# Tracing substitutions in a minibinder against ribosomal protein uL22

The target is the bacterial large ribosomal subunit protein uL22.

Target sequence: MSEQITSAKATAKTVRIAPRKVRLVVDLIRGKHISEAISILKFTPRGASPVVEKVLMSAIANAEHNFDLDVESLYVTEAYVNEGPTMKRYRPRARGSASPINKRTSHITIVVSEKEEA

Starting binder sequence: GESYVRLSKAASALLLYLLHAKGLPFIGTPVGNVMIVRYPKSMHKLVEKLAEVARRVDRELERVRDRRERRRILREGMREMRRIIEEYERERRQ

The predicted pose of the binder on its target:
Amino acid sequence: MSEQITSAKATAKTVRIAPRKVRLVVDLIRGKHISEAISILKFTPRGASPVVEKVLMSAIANAEHNFDLDVESLYVTEAYVNEGPTMKRYRPRARGSASPINKRTSHITIVVSEKEEA
Amino acid sequence: GESYVRLSKAASALLLYLLHAKGLPFIGTPVGNVMIVRYPKSMHKLVEKLAEVARRVDRELERVRDRRERRRILREGMREMRRIIEEYERERRQ
């Protein structure tokens, strides 16, 4: 009757960083063992690195605390970014006009699993 | 200065995860199938203790396939490592 759970995930929603910029960082850790993924993120000097790092740590914490997974065997088996809502802003201009500024957001998901999918 | 330790990928996962969660400084560099972990010299005693536990856990898990027993081994090891970090943080605040 027990389900065998071998993965855990975490998602950060509505992160104020464009999806393309987040994907540059997420792509670096996809498929990596978590020890390597943690190390890569610490040395990646991009604006998205801290938030991806936070999502990774949350996924590992979920694996440890909620599912009792074998933390030392975890790999980043899925890492992806979905587009979140676009936030519209207006830059004030002379003569009382405003021009729109579109601020894209991202939903970031990281899945860690006890074994690497081939 | 700095000190370093060499750990298997598996053992380093335990160490790096816990050090990162506590905001403690380190630099991890993968070399082949091991991780070279560098850290401030002042943390040497802490890291030696943590590495010893992480290596023991890694060795024990290599011999055990039963999920319930692996869970027990890992939980006890992680608890021990957390206790070591808490003691270090308490001493540092004094």

All structures and outcomes described here are model predictions, and none is an experimental measurement.

## Trial 1: A11Y

A11Y, in the binder's first helix, is predicted to impair binding severely. The alanine only grazes target E72, and with tyrosine the binder cannot be placed with confidence. A large ring probably does not fit here. The starting sequence remains the working design.

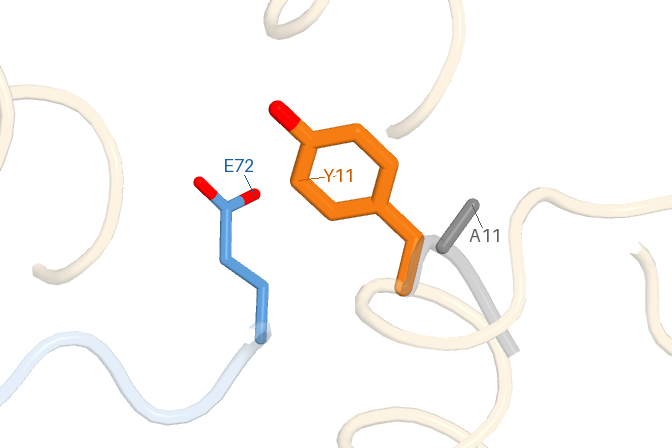
A11Y beside target E72, with the old side chain in gray, the new one in orange and target residues in blue. In every panel, a dashed line is a polar contact in that particular model; the text goes by what most predictions agree on, which may be fewer bonds.

## Trial 2: H20I and V57Y

With H20I in helix 1 and V57Y in helix 2, predicted binding is far weaker. Binder H20 lies against target I38, K42, E53 and M57 and hydrogen bonds to E53, while binder V57 has no steady partner on the target. The variant has no reliable bound arrangement. Isoleucine cannot supply that hydrogen bond, but the tyrosine could also disturb the binder's own fold.

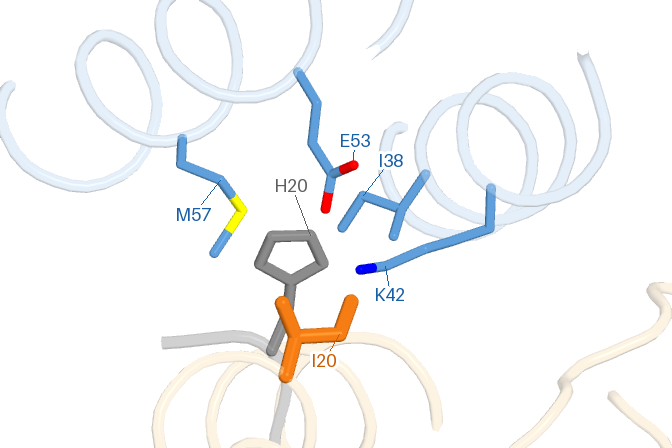
H20I among target I38, K42, E53 and M57.

## Trial 3: A10S and R75K

A10S in helix 1 and R75K in helix 3 are together predicted to improve binding, and both enter the working design. Serine rests against target E72 as alanine did, and lysine preserves the salt bridge to target D68. Elsewhere, binder L16 gains contact with target I38, and binder M78 with target E64. These conservative substitutions may let the helices settle more closely, though neither can be credited alone.

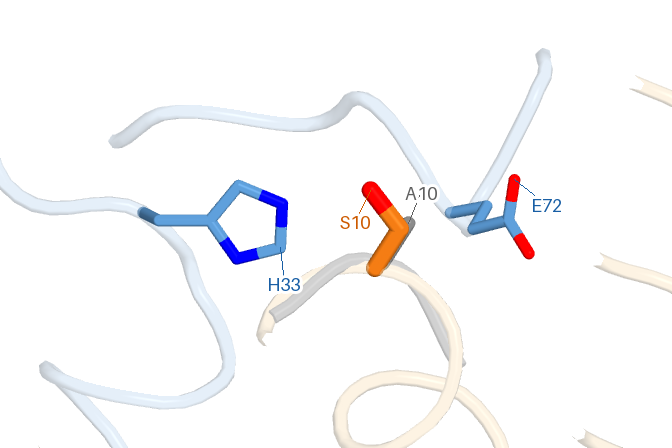
A10S with target H33 and E72.

## Trial 4: A13E and D58N

Combining A13E in helix 1 with D58N in helix 2 gives a design far inferior by the score. Binder A13 sits against target I34, and binder D58 near the like charge of target E72. Asparagine should ease that repulsion, yet no dependable complex emerges. The likelier cause is the glutamate, which puts bulk and charge against a hydrophobic side chain.

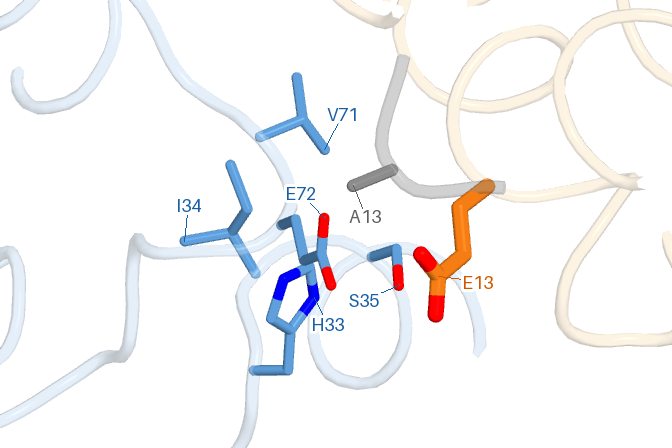
A13E with target H33, I34, S35, V71 and E72.

## Trial 5: S12L and R67Y

Predicted binding is much weaker with S12L in helix 1 and R67Y in helix 3. Binder S12 hydrogen bonds to target S35, while binder R67 hydrogen bonds to target Q4 and forms a salt bridge with target E114. Leucine lacks the hydroxyl and tyrosine the charge, so either could explain why the variant's placement becomes uncertain.

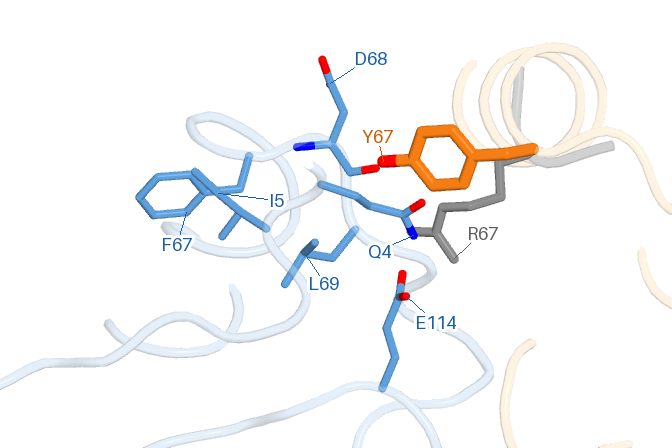
R67Y, overlaid on the earlier design's pose, near target Q4, I5, D68 and E114.

## Trial 6: I27M

I27M, in strand 2, leaves predicted binding about the same. Both side chains lean on target F43, suggesting that this hydrophobic contact accepts either a branched or a flexible partner. The working design keeps isoleucine.

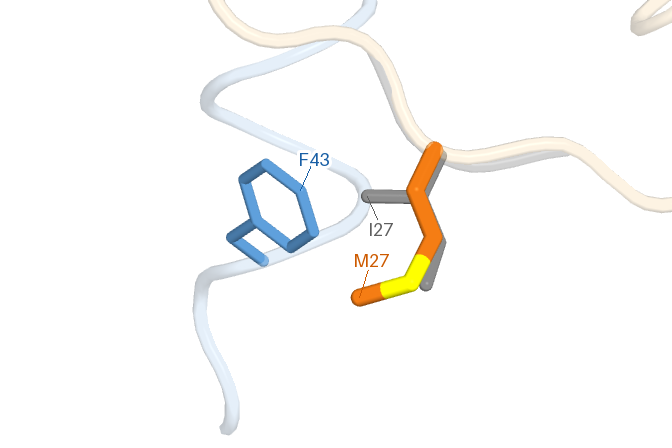
I27M beside target F43.

## Trial 7: D58V and L74Q

With D58V in helix 2 and L74Q in helix 3, predicted binding is stronger, and both are carried forward. Valine still touches target E72 but no longer sets one negative charge beside another. Glutamine keeps leucine's contacts with target D70 and V71, and its amide adds hydrogen bonds to the backbone of target L69 and V71.

Target E72 also gains a contact with binder A13 and a salt bridge with binder R70, although binder H20 loses its hydrogen bond to target E53. Charge relief and backbone bonding are both plausible contributors, and this trial cannot separate them.

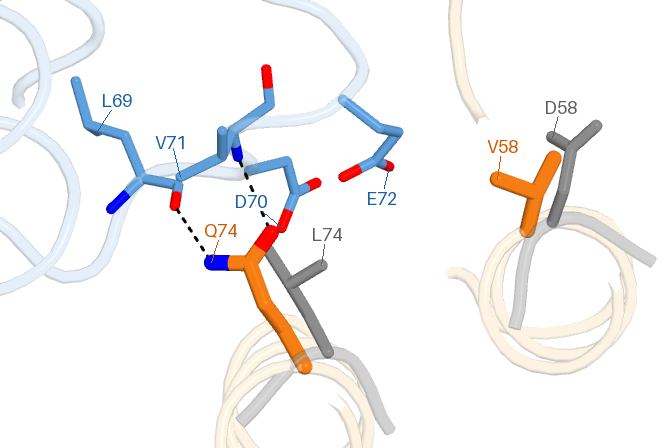
L74Q and D58V with target L69, D70, V71 and E72.

## Trial 8: K9V and G28Y

K9V in helix 1, paired with G28Y in strand 2, is predicted to impair binding greatly. Binder K9 lies against target H33, and binder G28 just brushes target S39 and F43. The variant finds no trustworthy position on the target. Glycine has no side chain, so tyrosine may crowd this spot, though the lost lysine could matter too.

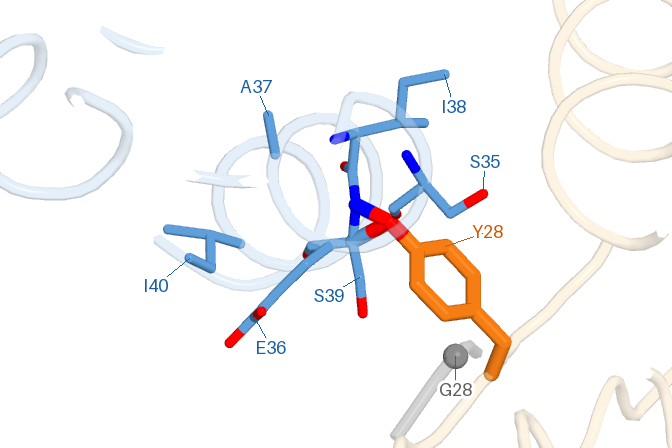
G28Y beside the target stretch from S35 to I40.

## Trial 9: R70Q

R70Q, in helix 3, is far inferior by the score. Arginine forms salt bridges with target D70 and E72, whereas neutral glutamine scarcely reaches D70. Binder R71 also loses its salt bridge to target D68, and a new contact between binder Y17 and target V71 does not compensate. This lone substitution suggests that positive charge facing the target's acidic loop matters a great deal.

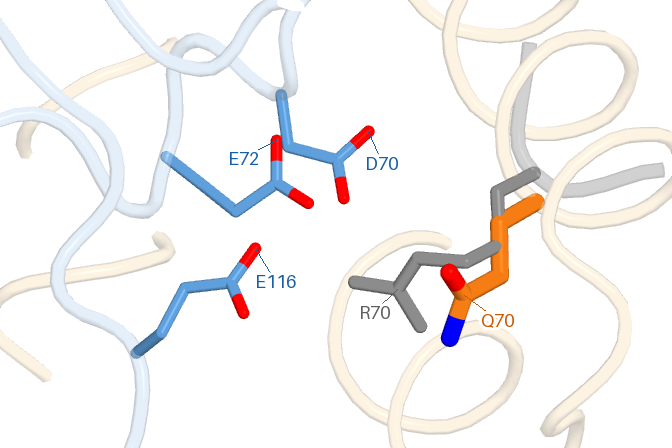
R70Q with target D70, E72 and E116.

## Trial 10: K9R and V58M

K9R in helix 1 and V58M in helix 2 make predicted binding much weaker. Binder position 9 trades contact with target H33 for a salt bridge to target E36, and methionine stays against target E72. Binder R67 and R71 gain hydrogen bonds, but binder R70 loses its bridges to target D70 and E72, and binder A13 parts from E72. As in trial 9, disengaging R70 may be the main cost, whichever substitution causes it.

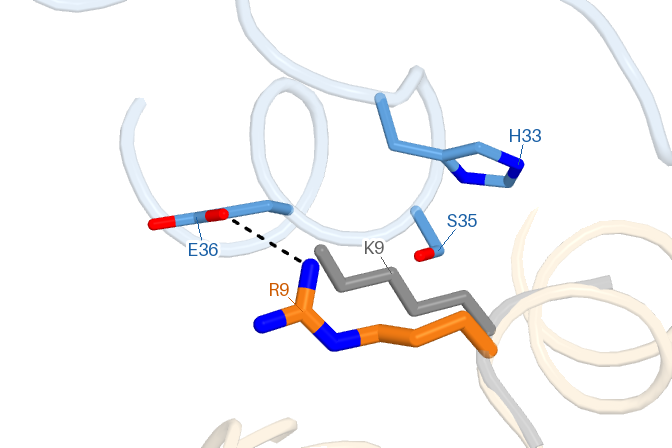
K9R with target H33, S35 and E36.

## Trial 11: G28Q

On its own, G28Q in strand 2 is predicted to impair binding sharply. Glutamine adds a hydrogen bond to the backbone of target S35, and binder H20 regains its bond to target E53. However, binder L16, P30 and M35 lose their respective contacts with target I38, E36 and S35. A long side chain here seems to prop the surfaces apart, which would also fit the tyrosine in trial 8.

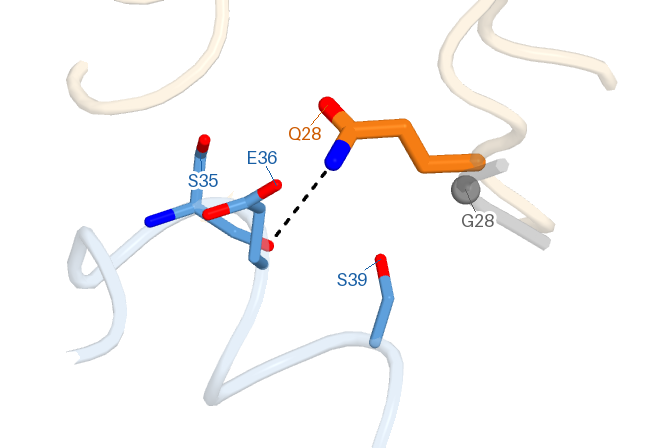
G28Q with target S35, E36 and S39.

## Trial 12: S12N and R67N

The variant carrying S12N in helix 1 and R67N in helix 3 is far inferior by the score. In the working design, S12 hydrogen bonds to target S35 and R67 pairs with target E114, but the variant's bound arrangement is too uncertain to interpret. Asparagine is larger than serine and lacks arginine's reach and charge. Polarity alone therefore appears insufficient at one or both positions.

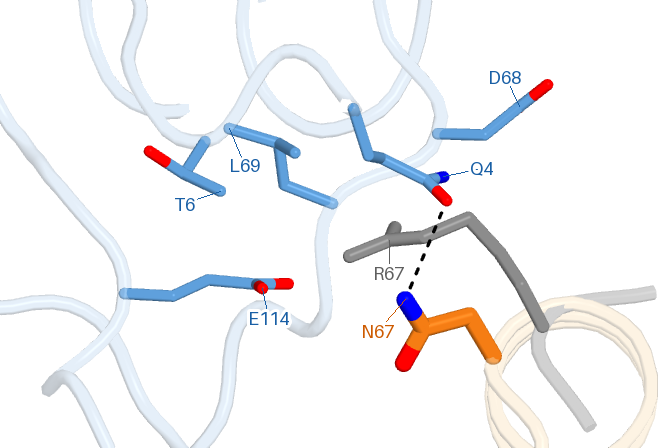
R67N with target Q4, T6, D68, L69 and E114.

## Trial 13: K9V and Q74Y

Predicted binding is weaker with K9V in helix 1 and Q74Y in helix 3. Valine keeps the contact with target H33. Tyrosine still touches target D70 and V71 and hydrogen bonds to target E64, but gives up glutamine's bonds to the backbone of target L69 and V71. That exchange may be unfavorable, although other contacts shift too, including the loss of binder A13 against target E72.

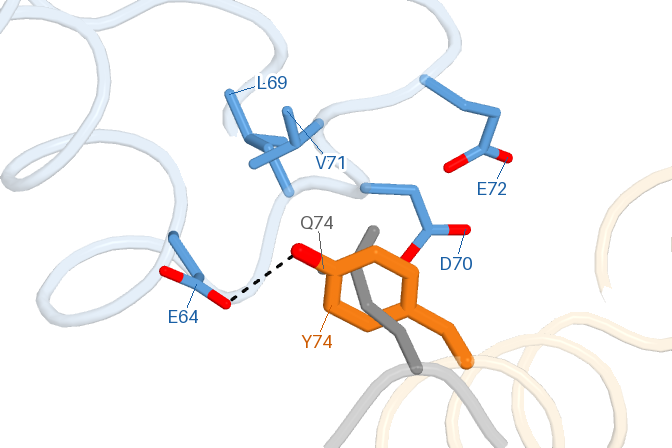
Q74Y with target E64 and the loop from L69 to E72.

## Trial 14: F26E

F26E, in a binder loop, makes predicted binding far weaker. Phenylalanine covers target I38 and K42, while glutamate forms a salt bridge with K42 but leaves I38. Binder L16 also loses target I38, and binder S12 its hydrogen bond to target S35. Hydrophobic cover here appears to be worth more than the new charge pair and the hydrogen bonds gained elsewhere.

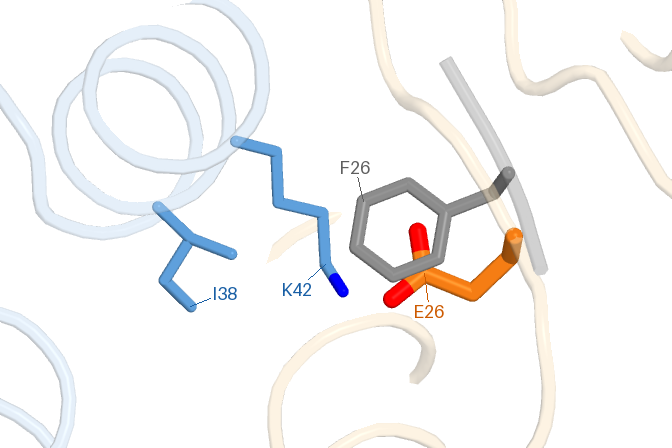
F26E beside target I38 and K42.

## Trial 15: H20Q

H20Q, in helix 1, is superior by the score and joins the working design. Glutamine retains histidine's contacts with target I38, E53 and M57 and adds hydrogen bonds to target K42 and E53. Its amide can accept a bond from lysine while donating one to glutamate, which probably explains the gain. Binder K9 loses contact with target H33, apparently a tolerable cost.

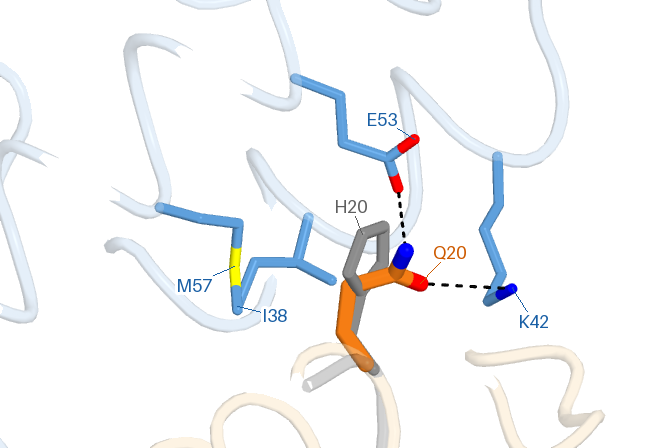
H20Q among target I38, K42, E53 and M57.

## Trial 16: S12H and L14Y

S12H and L14Y, both in helix 1, are predicted to impair binding heavily. Histidine keeps a hydrogen bond to target S35, while tyrosine gains one to target E72 but loses leucine's contact with target V71. The binder's backbone makes new bonds to target S35, yet binder A13, L16 and Y17 part from target E72, S35 and M57, respectively. One or both larger side chains may shift the helix out of its seat.

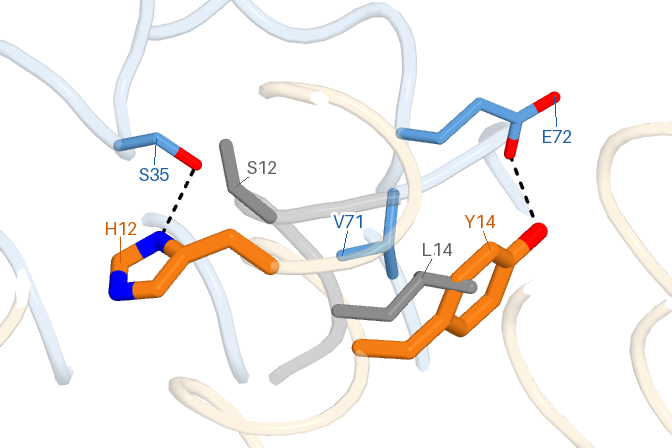
L14Y and S12H with target S35, V71 and E72.

## Trial 17: Q20H and K75R

Q20H in helix 1 and K75R in helix 3 restore two starting residues, and predicted binding is weaker. Histidine still bonds to target E53 but lacks glutamine's hydrogen bond to target K42 and contact with target I38. Either residue at binder position 75 bridges to target D68, so position 20 is the likelier cause, in agreement with trial 15.

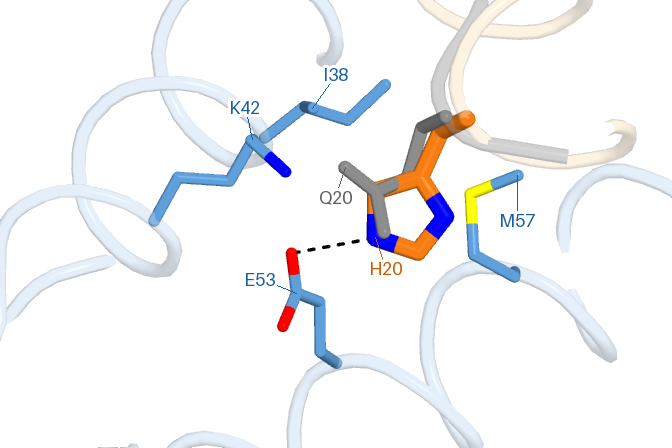
Q20H among target I38, K42, E53 and M57.

## Trial 18: F26M and R71Y

The loop substitution F26M, with R71Y in helix 3, is inferior by the score. Methionine loses target I38 and only skims target K42. Tyrosine replaces a salt bridge to target D68 with a hydrogen bond, and binder K75 loses its own bridge to D68. Binder S12 also releases target S35. These losses seem to outweigh gains such as binder M78 against target E64 and V71, and either substitution could be responsible.

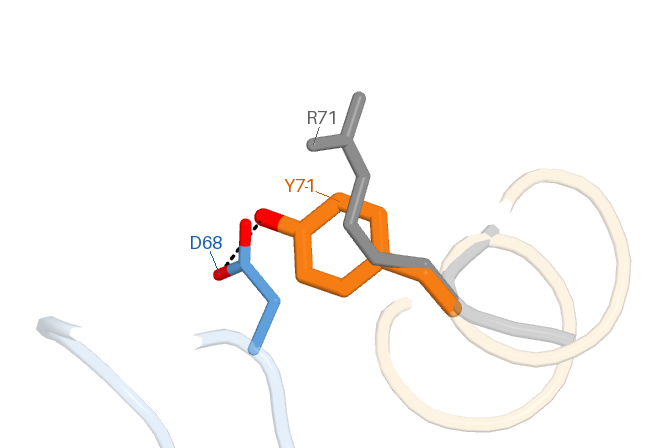
R71Y beside target D68.

## The final design and what uL22 wants

The best design comes from trial 15 and carries A10S, H20Q, D58V, L74Q and R75K. Its predicted binding is far stronger than that of the start, and its interface is modelled with confidence.

Final binder sequence: GESYVRLSKSASALLLYLLQAKGLPFIGTPVGNVMIVRYPKSMHKLVEKLAEVARRVVRELERVRDRRERRRIQKEGMREMRRIIEEYERERRQ

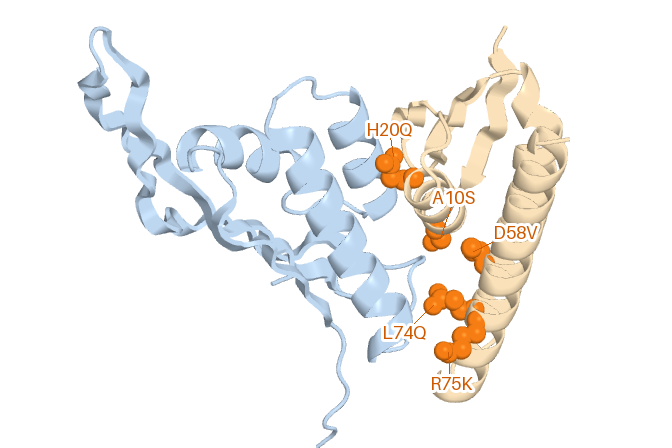
The final complex, with the target in pale blue, the binder in pale orange and side chains that differ from the start as orange spheres.

Along binder helix 1, the predictions favor small residues at positions 10 to 13 and hydrophobic ones at 14 and 16, facing target V71 and I38. Binder Y17, never varied, lies against target M57 and I60 and bonds to target E64. At binder position 20, they favor an amide that reaches both target K42 and E53. Beyond that helix, they favor phenylalanine at 26 over target I38, a hydrophobic residue at 27 against target F43, and glycine at 28.

Opposite the target's acidic loop from D68 to E72, the predictions favor positive charge, most clearly at binder R70, with R71 and K75 alongside. Binder R67 and R82 extend this pairing to target E114 and E64. A neutral residue at binder position 58 and a backbone-bonding glutamine at 74 are favored as a pair.

The predictions argue against adding bulk at binder positions 11 to 13 or 28, although the evidence at 12 and 13 comes only from paired substitutions. They also disfavor removing the charge at binder position 70, or gaining a hydrogen bond or salt bridge at the expense of close hydrophobic contact.